# Substitutions in a nanobody against a GreA/GreB C-terminal domain

The target was the C-terminal domain of a GreA/GreB transcription elongation factor from Rhodobacterales: MFNAPIPKPSHYETFRQRVRRATSRRGYFLTTKDRRGIQTLLDTQGTRFAANPPMLQGFLRHKLRISAHVDEPVPSDLAISGRLVSYMISGEGARSGVLSLDPLPHPGNILVTSLLGATLIGMRALQKVPLLREDGQIDTVVVLDVSPNAT

The starting nanobody was: QVQLQESGGGLVQAGGSLRLSCAASGRTFSTVFMGWFRQAPGKEREFVAAIFSSSGRTYDADSVKGRFAISRDNAKNTVYLQMNSLKPEDTAVYYCAADVLLYEGGIRYFEYYWGQGTQVTVSS

Predicted structure:
């Protein structure tokens, strides 16, 4: 089917509420580089965001507002751009990818302009948060491990 | 690429222990993590445990936490699953798996490799 479903504004509202609950004790941490990178993606005309783009952009703006800053030394278990992130989504096996601020798709990259990448950036190992799927389902994602960029 | 060879399965009484081994060969320095999955008859394959190559961190599924322990011998490129306090519901085929980082045509990507599986049967 060429017209796969995309999440509706109501799905994003539910998702944001669950994220707030999930992060009330432990929030997100963003480096200066990632904050600038996310802001650049949001400000650049023509950046392609996945799913429902205006809603995903709103989620990223919210993450910028609520995230704590982190400076050097960056915790080794923090999911930042350029690091290899291993994660598990409820009902799926463990997967890995390199978190990327580049909006162009590449195999092995998890784009911050995607639902998954927008969710993972700023998480720490063993943190569990809601993940909005393209069909509007809300799963749980956990970061299993974070390591330096591969090779 | 990467070849995985499991061993150590068998028949054991409830409350007993087994140790599974998975020997990796090939391009093992590209491995992101190695781990174990299991599949009982009529059920979906489920995650059991993983160990991450760079950090040495381990993660165990809730159903086995406190009973199973994954470990690694880097000198032998071998991953072990120590299974203690075994229960009949642990009966399954246990598969070794590896998530491997590959480079082709200047593009990096991840590929999963699976072993053939080893049967674990826990009798009451």
């Amino acid at each position: 089917m060429f017209n796969a479903p995309i999440p509706k504004p109501s799905h994003y509202e539910t998702f944001r509420q669950r994220v707030r609950r999930a992060t009330s004790r432990r929030g997100y941490f963003l480096t200066t580089k990632d904050r600038r990178g996310i802001q650049t993606l949001l400000d650049t005309q023509g950046t392609r965001f996945a799913a429902n783009p205006p809603m995903l952009q709103g989620f990223l703006r919210h993450k910028l507002r609520i995230s704590a800053h982190v400076d050097e030394p960056v915790p080794s278990d923090l999911a930042i751009s350029g690091r290899l992130v291993s994660y598990m989504i409820s009902g799926e096996g463990a997967r890995s990818g390199v978190l990327s601020l580049d909006p162009l798709p590449h195999p092995g990259n998890i784009l911050v302009t995607s639902l998954l990448g927008a969710t993972l950036i700023g998480m720490r190992a063993l943190q569990k948060v809601p993940l909005l799927r393209e069909d509007g389902q809300i799963d749980t994602v956990v970061v299993l491990d974070v390591s330096p960029n591969a090779t | 690429q990467v070849q995985l060879q499991e061993s150590g399965g068998g028949l054991v009484q409830a409350g007993g222990s087994l140790r599974l081994s998975c020997a990796a060969s090939g391009r093992t320095f590209s491995t992101v993590f190695m781990g174990w999955f299991r599949q009982a008859p009529g059920k979906e394959r489920e995650f059991v445990a993983a160990i991450f190559s760079s950090s040495g961190r381990t993660y165990d599924a809730d159903s086995v936490k406190g009973r199973f322990a994954i470990s690694r011998d880097n000198a032998k490129n071998t991953v072990y699953l120590q299974m203690n306090s075994l229960k009949p519901e642990d009966t399954a085929v246990y598969y070794c798996a590896a998530d491997v980082l590959l480079y082709e045509g200047g593009i990096r990507y991840f590929e999963y490799y699976w072993g053939q599986g080893t049967q674990v049967t826990v009798s009451s």

The site combined strands and loops of the target. The strands supplied hydrophobic residues (L84, M88, V98, L126, L144), polar S96 and acidic D145, while the loops supplied G93, A94, P107, G108 and T151. The nanobody met them with its three CDRs and framework residues F37 and F47.

All structures and binding effects here were computed, with no experimental measurements. Numbering runs sequentially along each chain and follows no antibody scheme. Each step was built on, and compared with, the best design so far.

## Step 1: V32->F and F110->S

This pair was predicted to be strongly deleterious. Binder V32 in CDR1 had rested against target L84, while F110 in CDR3 had covered target L84, S96, G97 and G108. The variant could not be placed reliably. Serine may have left that surface bare, or the new phenylalanine may have crowded L84.

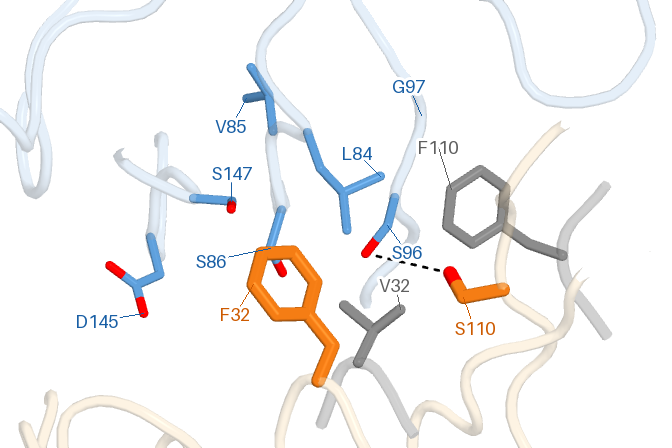
V32->F and F110->S near target L84, S96 and G97, with old side chains gray, new ones orange and target residues blue. Throughout, dashed lines are the polar contacts of just the one model drawn; a bond that most other predictions lack is treated as absent in the text.

## Step 2: F52->T and Y59->L

With these CDR2 substitutions, the nanobody was predicted to bind far worse. Binder F52 had lain against target S86, L144 and D145, and Y59 against target M88, L126 and L144. No dependable binding mode emerged, perhaps because the smaller replacements could not cover the hydrophobic patch as the rings had.

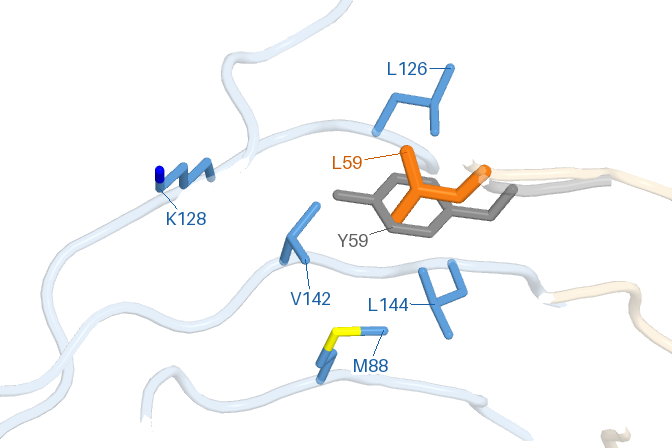
Y59->L beside target M88, L126 and L144.

## Step 3: F33->W and F110->Y

Although both positions stayed aromatic, the pair was computed to be highly unfavorable, and the complex became uncertain. Binder F33 in CDR1 had contacted target A94. Tryptophan may have been too bulky there, or the added hydroxyl at binder position 110 may have fitted poorly near target L84 and G97.

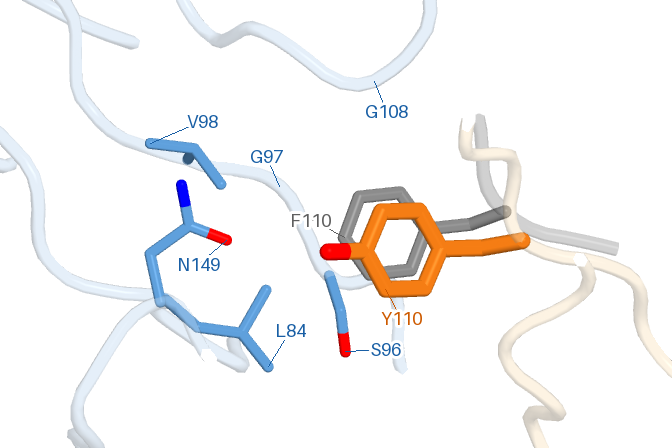
F110->Y near target L84, S96, G97 and G108.

## Step 4: Y103->S and Y109->M

These CDR3 substitutions were predicted to impair binding. Binder Y103 had leaned on target T151 and hydrogen-bonded to it, while Y109 had grazed target P107. Neither replacement kept a consistent contact, so lost coverage of these loop residues was a plausible cause.

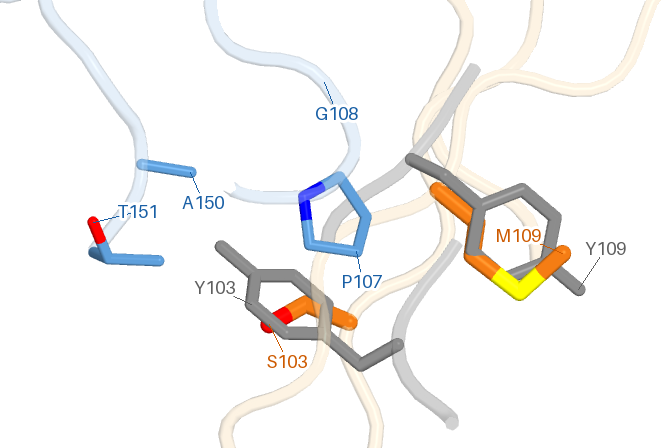
Y103->S and Y109->M near target P107 and T151.

## Step 5: S54->G and Y112->L

This combination was predicted to be severely deleterious. Binder S54 in CDR2 had only brushed target S147 and P148, but Y112 in CDR3 had lain against target R95 and hydrogen-bonded to the backbone of A94. The variant's position was unresolved. Leucine has no side-chain hydrogen-bond donor, and glycine could also have loosened CDR2.

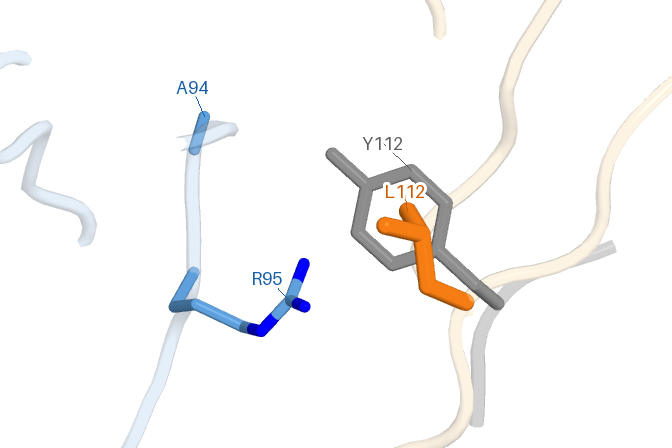
Y112->L beside target A94 and R95.

## Step 6: Y59->G and F110->T

Predicted binding was much worse with this pair, and no trustworthy complex formed. Glycine removed the binder ring that had met target M88, L126 and L144, while threonine replaced the one over target L84 and G97. Stripping two separate packing surfaces probably left too little to hold the nanobody in place.

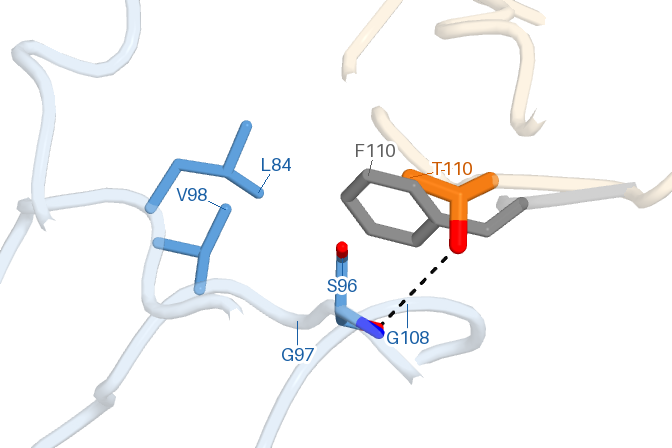
F110->T near target L84, S96 and G97.

## Step 7: S55->T and D99->I

Together these were computed to be very unfavorable. Binder S55 in CDR2 had hydrogen-bonded to target D145, and D99 in CDR3 to target S96, including its backbone. The variant had no reliable orientation. Threonine retained a hydroxyl, whereas isoleucine's side chain could not hydrogen-bond, making position 99 the likelier problem.

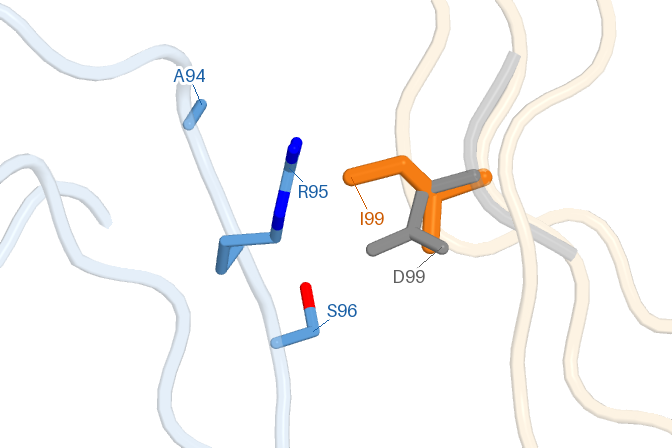
D99->I near target R95 and S96, with the variant overlaid on the earlier design's pose.

## Step 8: S54->R and Y112->M

The resulting nanobody was predicted to bind worse. Binder R54 reached target N149 as well as S147 and P148, but all only lightly. Binder M112 merely skimmed target A94 and R95, without the tyrosine's hydrogen bond. The longer arginine apparently offered little to offset that loss.

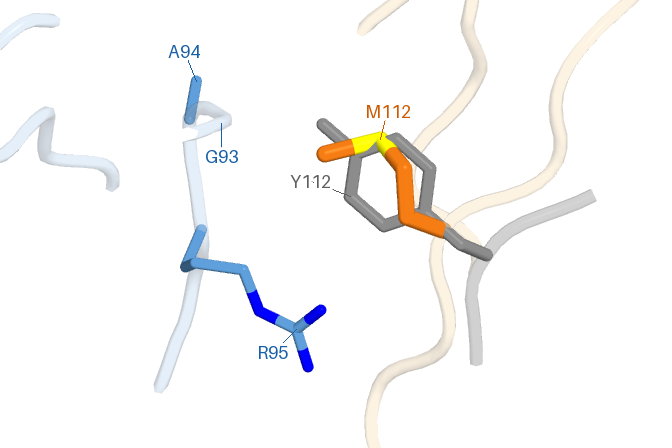
Y112->M beside target G93, A94 and R95.

## Step 9: R108->Y and F110->D

These changes were predicted to impair binding severely, leaving the complex poorly defined. Binder R108 in CDR3 had rested on target V98, and tyrosine replaced its flexible chain with a rigid ring. Aspartate at binder position 110 brought a charge to where a ring had covered target L84 and G97, which would probably be costly to bury.

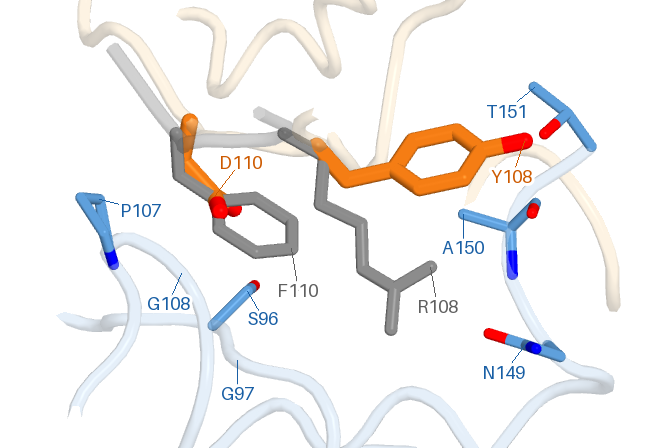
R108->Y and F110->D near target S96, G97, P107 and G108, overlaid on the earlier design's pose.

## Step 10: S55->T and D99->L

This pairing was predicted to be strongly deleterious. As in step 7, the binder kept a hydroxyl at the position facing target D145 but lost its polar partner for target S96, and no credible pose resulted. A differently shaped hydrocarbon at position 99 did not help, suggesting that polarity mattered there.

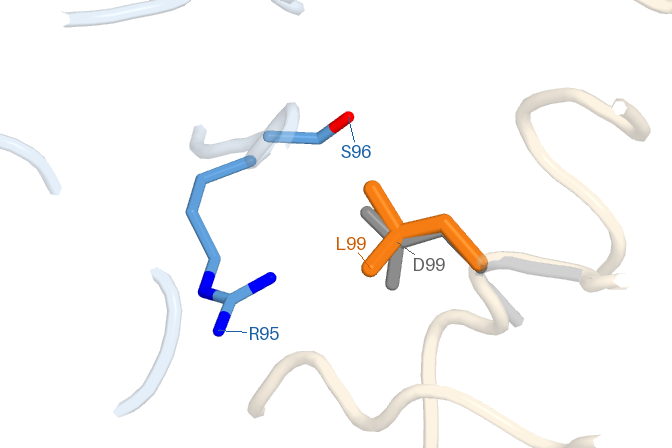
D99->L near target R95 and S96, overlaid on the earlier design's pose.

## Step 11: S54->K and R108->F

The computed effect of this pair was highly unfavorable, with no settled binding mode. Lysine replaced a binder serine with only marginal contact to target S147 and P148, and phenylalanine replaced the arginine against target V98. Since another long, basic residue at position 54 had kept a pose in step 8, the ring at 108 seemed the more likely culprit.

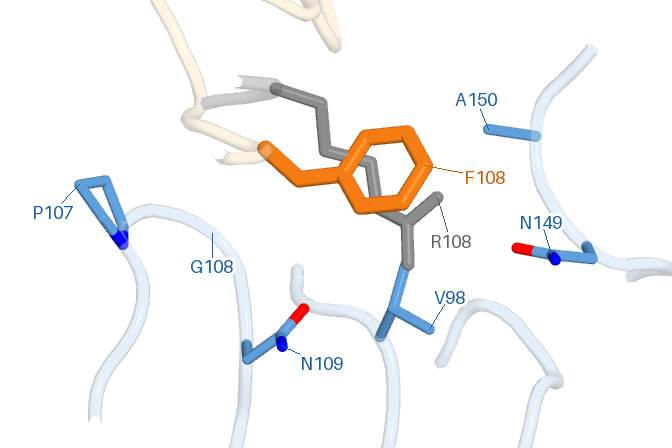
R108->F near target V98, G108 and N109, overlaid on the earlier design's pose.

## Step 12: F110->A and Y112->M

This variant was predicted to bind far worse and could not be positioned reliably. It lacked the binder rings that had met target L84 and G97 on one side and A94 and R95 on the other. M112 had been compatible with a defined complex in step 8, which pointed to the loss of F110 as the heavier cost.

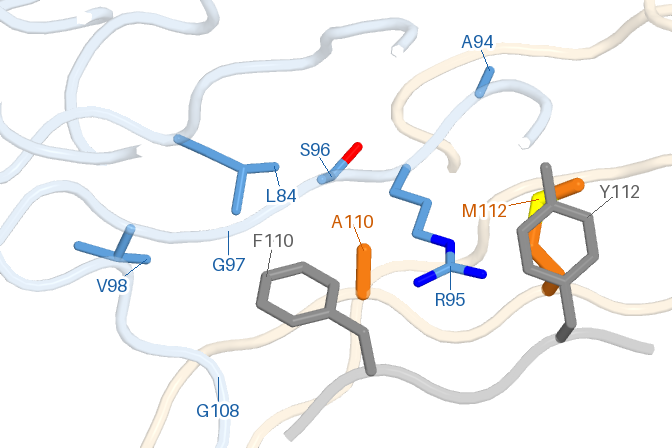
F110->A and Y112->M near target L84, A94, R95 and G97.

## Step 13: F29->S and I107->L

These substitutions were predicted to improve binding, and both were carried forward. Binder position 29 in CDR1 had no lasting target contact before or after. In CDR3, L107 sat against target P107 just as isoleucine had, a suitable nonpolar match for a proline ring. The contacts did not explain the gain or show which substitution produced it.

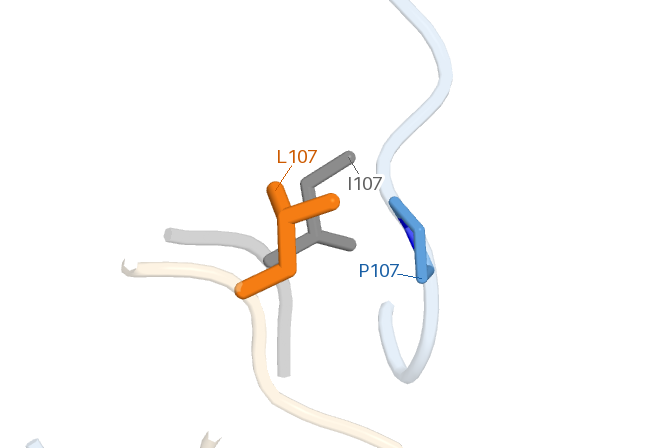
I107->L beside target P107.

## Step 14: R57->P and Y59->E

This CDR2 pair was computed to be very unfavorable, and the pose became unreliable. Proline removed the salt bridge between binder R57 and target D145 and may have distorted the backbone. Glutamate introduced a charge where binder Y59 had met the hydrophobic target residues M88, L126 and L144. Either could have been enough.

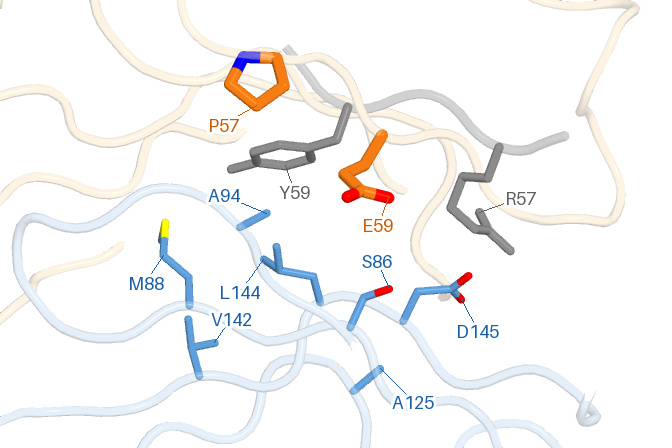
R57->P and Y59->E near target M88, L144 and D145.

## Step 15: S55->T and D99->N

The pair was predicted to be beneficial and joined S29 and L107 in the best design so far. Binder T55 kept the hydrogen bond to target D145 and added close packing against it, plausibly through its extra methyl group. Binder N99 preserved the bond to target S96, and neighboring binder S54 gained one to target S147.

Neither substitution could be credited alone. However, T55 had also appeared in steps 7 and 10, so those losses probably came from the hydrophobic residues at position 99.

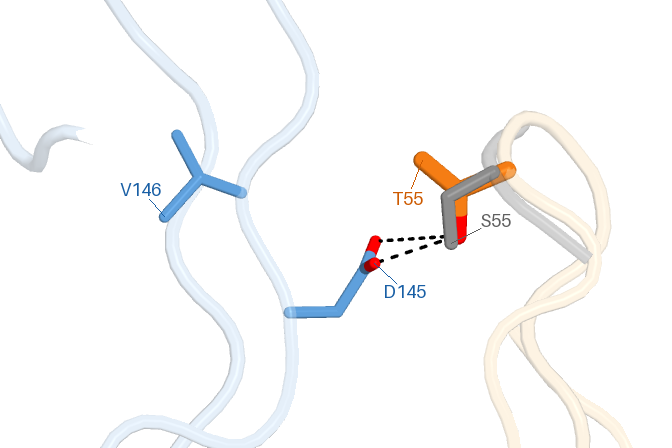
S55->T beside target D145 and V146.

## Step 16: N99->E and R108->Y

These two were predicted to impair binding greatly, and no convincing complex remained. Binder N99 had hydrogen-bonded to target S96, and glutamate may have been too long to do the same. By now, binder R108 lay against target V98, hydrogen-bonded to N109 and paired backbone to backbone with G108. A ring could have disturbed that arrangement.

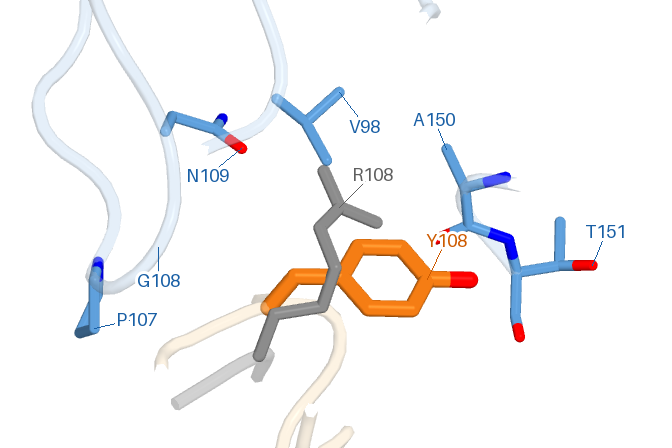
R108->Y near target V98, G108 and N109, overlaid on the earlier design's pose.

## Step 17: Y103->L and Y112->R

This combination was predicted to be deleterious. Binder Y103 had only slight contact with target T151 by this stage, as did the leucine replacing it. Binder R112 kept the hydrogen bond to the target A94 backbone, but the bond between binder N99 and target S96 disappeared. The substitutions may therefore have shifted CDR3 indirectly.

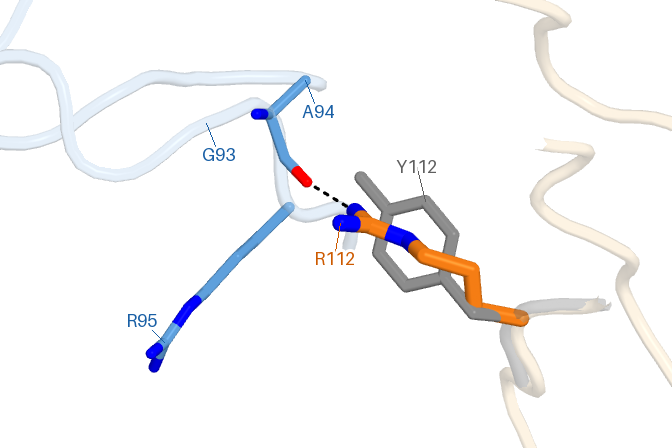
Y112->R beside target G93, A94 and R95.

## The final design

The best design overall came from step 15 and carried F29->S, S55->T, D99->N and I107->L. It was predicted to bind far better than the starting nanobody, with a confidently modelled interface.

Its sequence was: QVQLQESGGGLVQAGGSLRLSCAASGRTSSTVFMGWFRQAPGKEREFVAAIFSSTGRTYDADSVKGRFAISRDNAKNTVYLQMNSLKPEDTAVYYCAANVLLYEGGLRYFEYYWGQGTQVTVSS

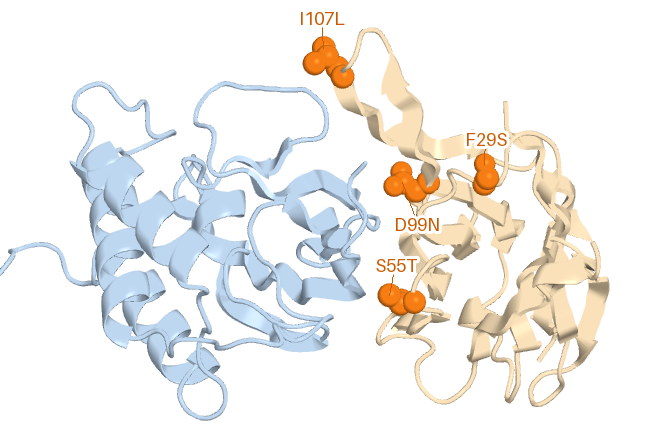
The final complex, with the target pale blue, the binder pale orange and side chains that differ from the start as orange spheres.

## What this target wants from a binder

The predictions favored keeping the aromatic core: binder F52 and Y59 over the patch around target L144, and F110 over target L84, S96, G97 and G108. Every variant that replaced one of them was far worse, even with tyrosine at 110, although each carried two substitutions. Binder V32, F33, F37 and F47 supplied the surrounding nonpolar contacts, and L107 and Y109 covered target P107.

At the polar sites, the predictions favored small hydroxyl residues at binder positions 54 and 55 for target S147 and D145, with R57 providing the salt bridge to D145. Position 99 suited a short hydrogen-bonding residue such as asparagine facing target S96. Arginine was preferred at 108, against target V98 and N109, and tyrosine at 112, reaching the target A94 backbone.

The changes to avoid, on these predictions, were small or charged replacements for the core rings, hydrophobic or longer residues at 99, and aromatics at 108. At the interface, the gains came with conservative substitutions that preserved existing contacts.